Mutating a minibinder against a Lupinus S-protein homolog

The target is an S-protein homolog from Lupinus.

Target sequence: MTVLVNKTVLSWFMLVTIFVTMQMMDDVESGILPRANIGITNKLQNLDLVFHCKDKVRDDGFRALSPNQRYKFGFTLDILLNHTLWYCRFGWLDEIHYFDIYSQQRDRCKTCEWFIHPNGPCRFVTETETDICYTWNDKGPPLTLKPLHSLGRN

Starting binder sequence: DDIEMTKSDIASAIEIIEMNTKAAPKASPELRKKIISHIEFLIRYHNFLQGKLEELERQAAEAEHN

Backbone model:
Amino acid sequence: MTVLVNKTVLSWFMLVTIFVTMQMMDDVESGILPRANIGITNKLQNLDLVFHCKDKVRDDGFRALSPNQRYKFGFTLDILLNHTLWYCRFGWLDEIHYFDIYSQQRDRCKTCEWFIHPNGPCRFVTETETDICYTWNDKGPPLTLKPLHSLGRN
Amino acid sequence: DDIEMTKSDIASAIEIIEMNTKAAPKASPELRKKIISHIEFLIRYHNFLQGKLEELERQAAEAEHN
Repeated sequence: MTVLVNKTVLSWFMLVTIFVTMQMMDDVESGILPRANIGITNKLQNLDLVFHCKDKVRDDGFRALSPNQRYKFGFTLDILLNHTLWYCRFGWLDEIHYFDIYSQQRDRCKTCEWFIHPNGPCRFVTETETDICYTWNDKGPPLTLKPLHSLGRN
Repeated sequence: DDIEMTKSDIASAIEIIEMNTKAAPKASPELRKKIISHIEFLIRYHNFLQGKLEELERQAAEAEHN
């Protein structure tokens, strides 16, 4: 009994130590990788918003927001190519619209706050306290696809 | 890709409708009204996605004949 109890106790300590070490390694790795977050707020004025965001290898799935609700998701950045690109398909009623919600080449925010309006998404710029508004990727000819002027804070 | 996303979203909408349908009788009257409105929206959007899927599959079939 005494010998068996001692061996069992030592085995438990070794297993717990290995498990804790593996947990700490995972946490440290996750904590040091560069990350970005996307905030999406429904500003359709009394319409529900659905959307599905994904990048080349990751898929955030189908989401739905009531008016003025916010959803947030995060992801690690591509440190090898610096080409992280997330796109979303947004929908309401009988409409579907596409937009690149995060482009590592375009965006420098750690948390990019987007406000979804019928005419397009607007991103809040903390430094100026204004919004930069875009048109949808699938609306109008290419020559008319320009960032709108800053509109102020939404 | 758009076909696969549309199929996935149809399935997800059905799951959310079912979940909210089970939750509605247990909610307060004010919350229940919001849940029912959300269900009605999702049913409408689900029907729209079914039409979109049929159109996407038809377009894919036509592309194979060219």

All structures and outcomes here are computed predictions, and none has been tested at the bench.

The first mutant combines Y45Q and F48Y on the binder's second helix. In the starting design, our initial reference, Y45 rests on target V50, F62 and G91, and F48 on target D94 and I96. With both mutations, the binder likely ranks alongside the reference, so neither is kept. It docks differently, with Q45 hydrogen bonding to target D94 and Y48 lacking a steady partner. The tie therefore says little about what the original pose tolerates.

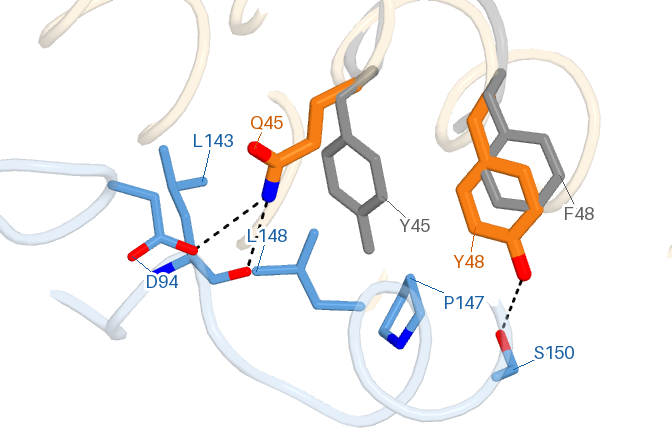
Y45Q and F48Y near target D94, L143, P147, L148 and S150, with the overlaid old side chains in gray, the new ones in orange and the target's residues in blue. In every panel, a dashed line is a polar contact in that particular model; the text goes by what most predictions agree on, which may be fewer bonds.

Next come D2E on the first helix and K52Y on the second. D2 forms a salt bridge with target R89 and a hydrogen bond to target Y98, while K52 touches target I96 and sits near that same arginine. Mutated this way, the binder is predicted to bind more strongly, and it becomes the reference. E2 preserves both polar interactions, and Y52 lies against target I96 and L143. Removing a positive charge beside R89 plausibly helps, though the mutations are not tested separately.

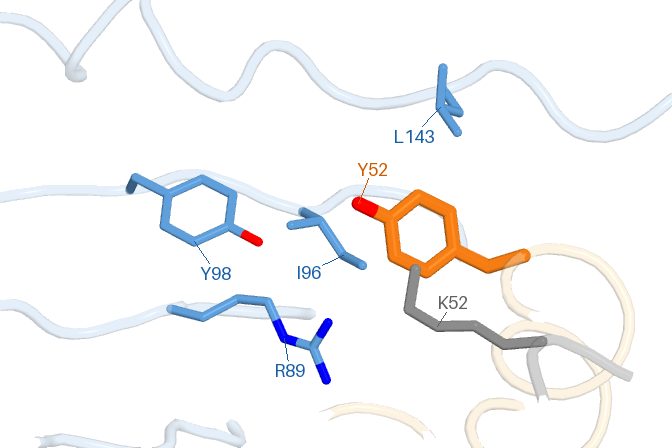
K52Y with target R89, I96, Y98 and L143.

Y45F removes the hydroxyl from the ring lying on target V50, F62 and G91, and the accompanying G51M enlarges a residue that only grazes target L145. This mutant's predicted binding is far worse than the reference's, and it is dropped. No reliable pose emerges, so there are no contacts to explain the loss or assign it to either mutation.

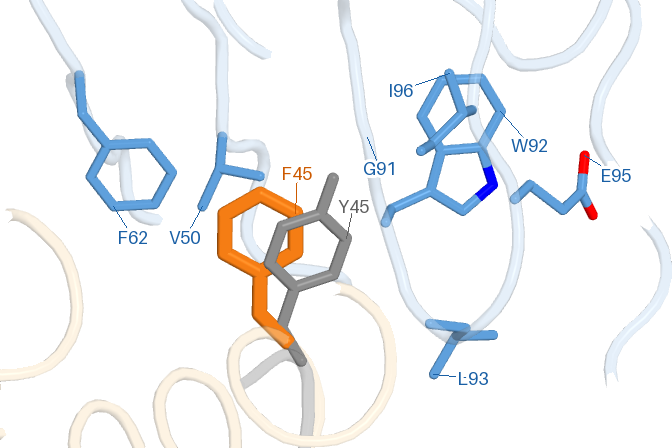
Y45F overlaid on the reference pose, among target V50, F62, G91 and W92.

Another mutant carries T6Q, F48Y and Q59V. T6 hydrogen bonds to target R89, F48 covers target D94, I96 and L145, and Q59 just brushes target L143. With these changes, the binder likely ranks about level with the reference, which stays. It adopts another pose, in which none of the new residues holds a steady contact, so this is again a tie between different arrangements.

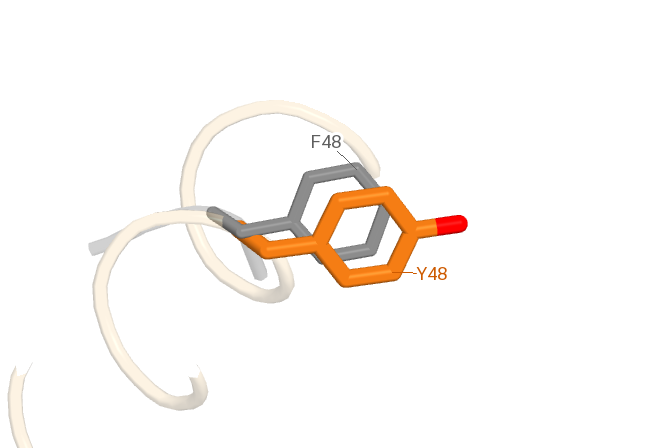
F48Y with the old binder superimposed and no target residue near enough to draw.

A13L and H38M change one position on each helix. A13 touches target F62, and H38 hydrogen bonds to target D48. Given this pair, the binder is expected to bind more strongly, and both are carried forward. L13 stays on F62, although binder Y45 loses its contact with that ring, and M38 spreads across target D48, A64, L65 and S66. Leucine may cover the phenyl ring more fully, and flexible methionine may fit its patch better than histidine. Either could account for the gain.

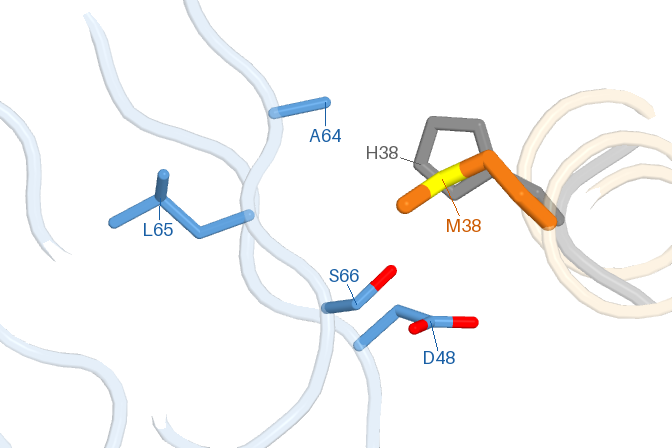
H38M beside target D48, A64, L65 and S66.

E2G and L13W both fall on the first helix. E2 pairs with target R89, hydrogen bonds to target Y98 and touches target P142, while L13 sits on target F62. Against the reference, the computed binding is worse, and the mutant is set aside. The binder docks another way, with W13 on target D94 and G2 holding nothing steadily. Glycine gives up the polar side chain and tryptophan may be too bulky beside F62, so both are suspects.

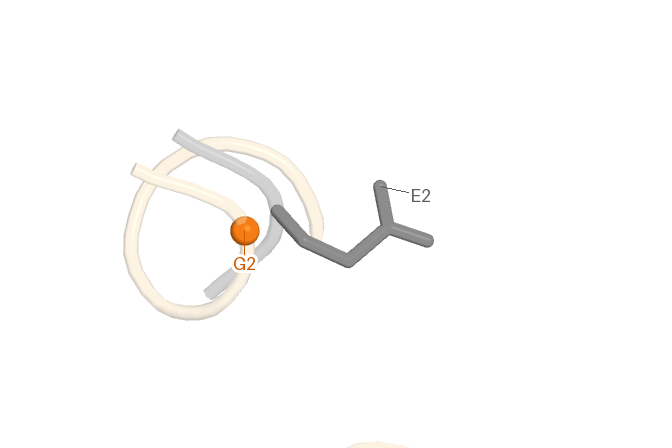
E2G with the old binder overlaid and no target residue within drawing range.

I10L, N47K and L56I alter three residues that have no lasting contact with the target. With them, the binder likely ranks above the reference, and it takes over that role. The replacements make no steady contacts either, so the interface does not explain the gain. An effect on helix stability or internal packing is possible, but that is a guess.

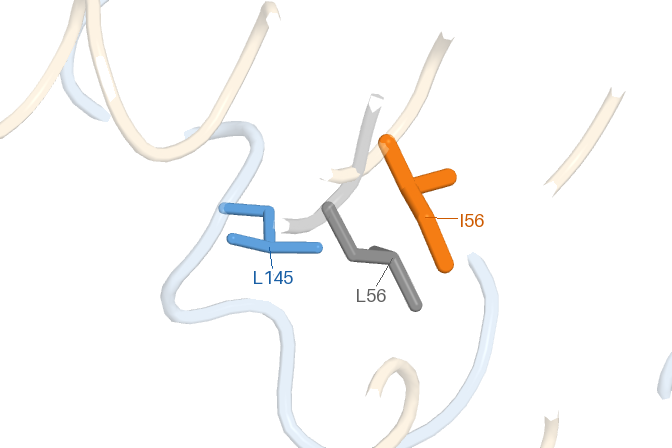
L56I near target L145.

Now take M5N, F41T and Q59W. M5 lies across target H52 and R89, F41 nestles against target D48, V50 and W92, and Q59 has no regular partner. So mutated, the binder is predicted to bind less strongly, and the reference stands. The pose changes, and none of the new side chains engages the target steadily. Exchanging two sizable hydrophobic contacts for small polar residues is a likely cause.

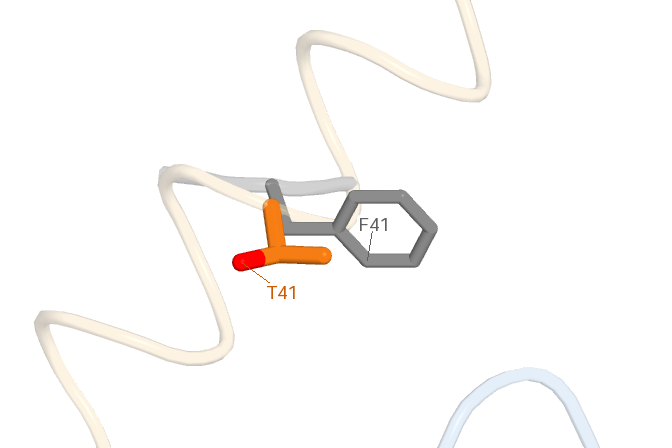
F41T with the old binder superimposed and no target residue close enough to show.

T6V and F41V put valine in place of the threonine bonded to target R89 and the ring touching target D48, V50 and W92. Modelled binding is judged far worse than the reference's, and the pair is discarded. The binder cannot be placed with any confidence. Valine lacks threonine's hydroxyl and phenylalanine's reach, and it is a mediocre helix former, any of which could contribute.

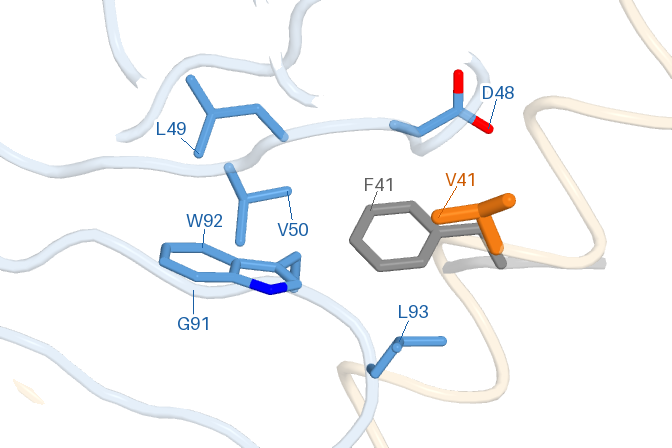
F41V overlaid on the reference pose, with target D48, L49, V50, G91, W92 and L93.

Y45W and F48P sit about a turn apart on the second helix, where Y45 meets target V50 and G91 and F48 meets target D94, E95 and I96. With these mutations, the binder likely ranks far below the reference, so they go no further. The pose shifts, neither new residue keeps a steady contact, and binder M38 loses target D48 and L65. Proline probably distorts the helix, since it cannot donate a backbone hydrogen bond, and the larger indole may also fit poorly.

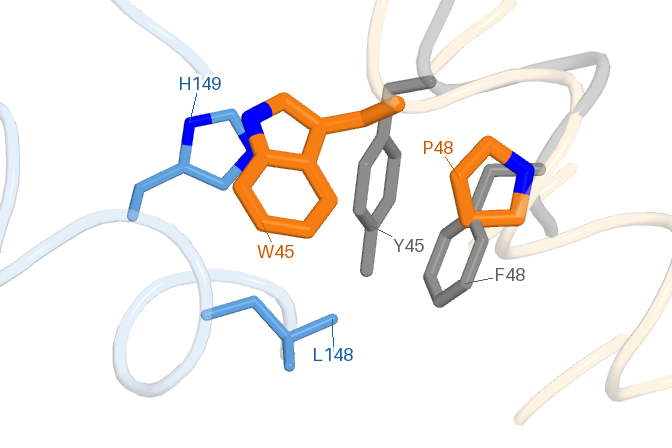
Y45W and F48P with the old binder overlaid, near target L148 and H149.

D9N comes paired with M38R. D9 forms a salt bridge with target R89, hydrogen bonds to target H52, and leans on that histidine and target F62. M38 covers target D48, A64, L65 and S66. Changed like this, the binder is expected to bind far less strongly, and the reference is retained. In the resulting new pose, N9 has no stable partner and R38 touches target L93. Losing the charge opposite R89 is a plausible cause, as is putting arginine on the patch that methionine occupied.

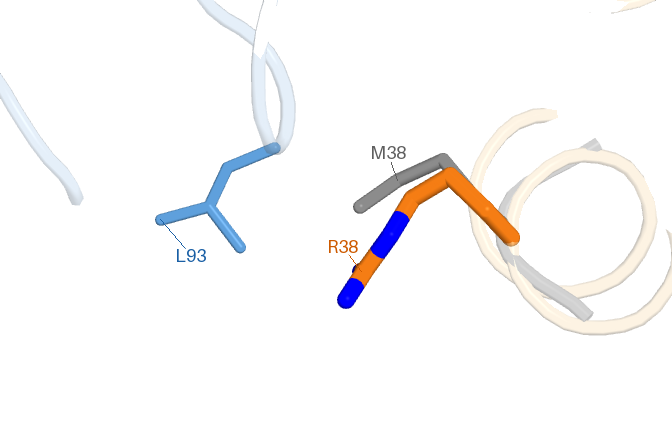
M38R near target L93, with the old binder superimposed.

M38Y places a ring at that same patch of target D48, A64, L65 and S66, while L49Q replaces a leucine in glancing contact with target R89 and I96. Compared with the reference, predicted binding is far worse, and neither mutation is adopted. There is no trustworthy pose to inspect. Tyrosine may be too rigid for the site, or glutamine may weaken the binder's own hydrophobic packing.

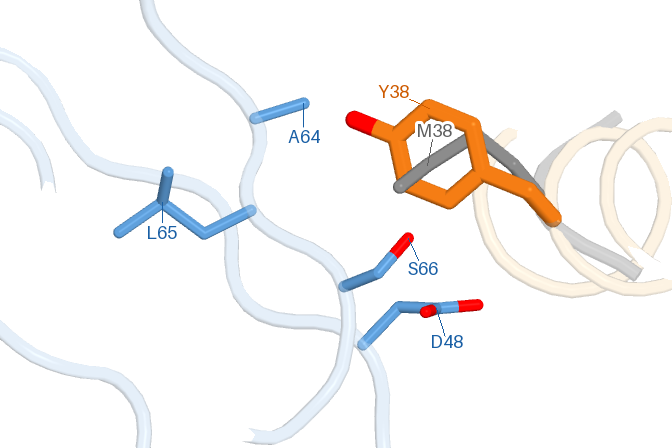
M38Y overlaid on the reference pose beside target D48, A64, L65 and S66.

Y45F returns, now with Y52Q. In the reference, Y45 contacts target V50 and G91, and Y52 rests on target I96. With this pair, the binder likely ranks alongside the reference, which is kept. F45 holds the same contacts, while Q52 only skims I96. Both the hydroxyl at 45 and the ring at 52 look dispensable. That points toward G51M in the earlier Y45F mutant, though the background sequence has changed since.

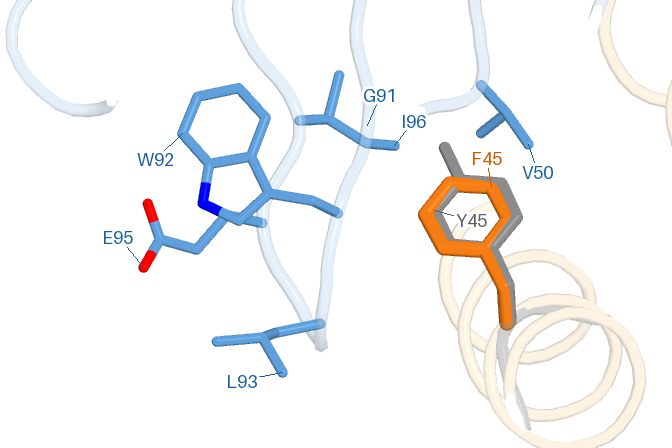
Y45F among target V50, G91, W92, L93, E95 and I96.

Y45H puts a smaller, more polar ring at the position facing target V50 and G91, and I56T changes a residue with no steady target contact. With both, the binder is predicted to bind less strongly, so the reference holds. The pose slips, neither H45 nor T56 has a lasting contact, and binder M38 leaves target L65 and S66. In the reference pose this spot seems to prefer a more hydrophobic ring, although I56T could share the blame.

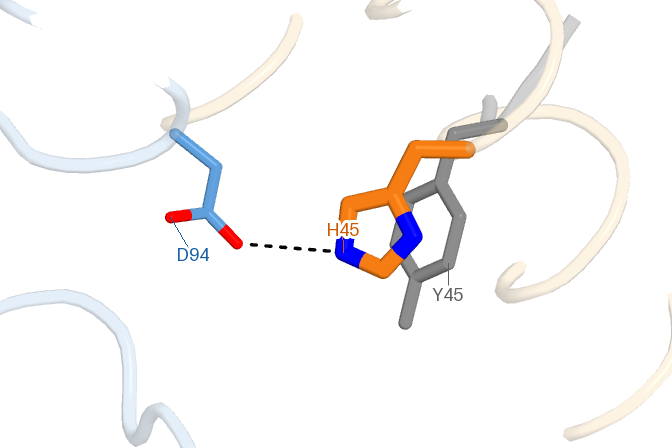
Y45H near target D94, with the old binder overlaid.

F48M and A63R replace the ring on target D94, E95 and I96 and an alanine that scarcely reaches target L148. The mutant's computed binding is about equivalent, leaving the reference unchanged. M48 still lies against D94 and I96, and R63 finds no steady partner. A flexible hydrophobic chain can apparently do much of the ring's job here.

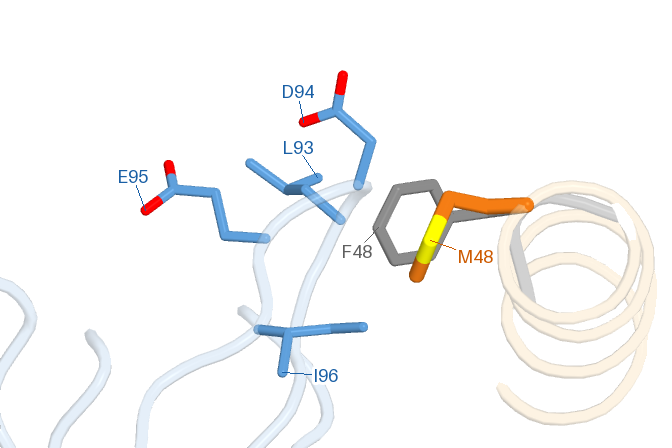
F48M with target L93, D94, E95 and I96.

M5G removes the side chain spanning target H52 and R89, while Q59W enlarges one with no regular contact. With these mutations, the binder likely ranks below the reference, and they are not kept. It docks differently, with neither G5 nor W59 steadily engaged. Lost packing and glycine's poor helix propensity are reasonable explanations, but both mutants at position 5 also carry Q59W, so methionine's role is never isolated.

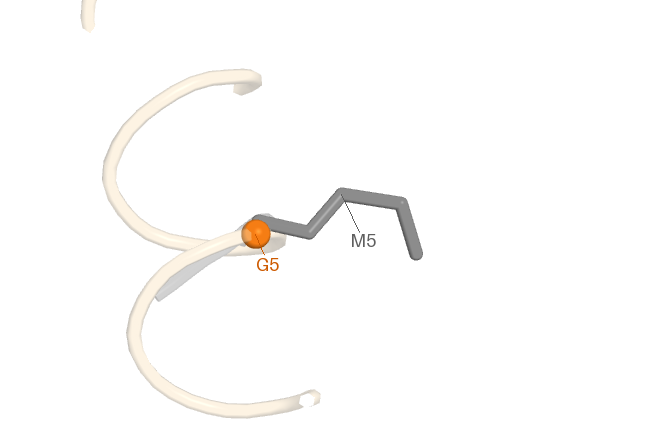
M5G with the old binder superimposed and no target residue in drawing range.

The best design overall carries D2E, I10L, A13L, H38M, N47K, K52Y and L56I. It is predicted to bind far better than the start, and its interface is modelled with confidence.

Final binder sequence: DEIEMTKSDLASLIEIIEMNTKAAPKASPELRKKIISMIEFLIRYHKFLQGYLEEIERQAAEAEHN

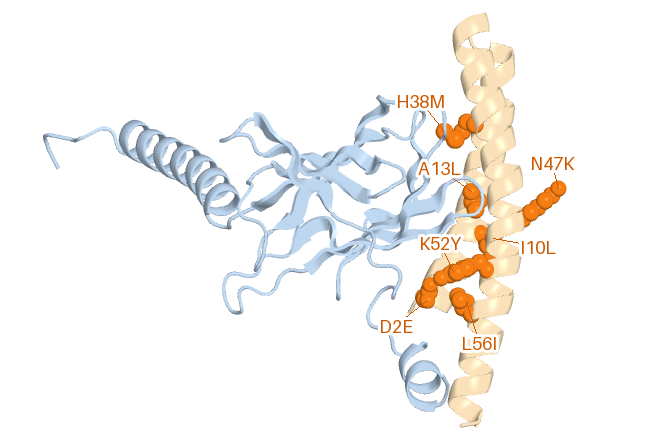
The whole final complex, with the target in pale blue, the binder in pale orange and side chains that differ from the start as orange spheres.

On the binder's first helix, the predictions favor a mix of polar and hydrophobic contacts. Acidic D9 engages target H52 and R89, T6 hydrogen bonds to that arginine, and E2 hydrogen bonds to target Y98. The long nonpolar M5 lies over target H52 and R89, while binder S12, L13 and I16 gather around target F62.

On the second helix, they favor hydrophobic side chains of suitable shape: methionine at 38 against target D48 and A64 through S66, phenylalanine at 41 against target V50 and W92, tyrosine or phenylalanine at 45 over target V50 and G91, and phenylalanine or methionine at 48 on target D94 and I96. Position 52 appears best left uncharged, as tyrosine or glutamine, given the nearby target R89.

The predictions argue against glycine at binder position 2, small residues at 5 or 41, a neutral residue at 9, tryptophan at 13, arginine or tyrosine at 38, histidine or tryptophan at 45, proline at 48 and probably methionine at 51. Each of these comes with at least one other mutation, so treat them as likely liabilities whose individual costs remain uncertain.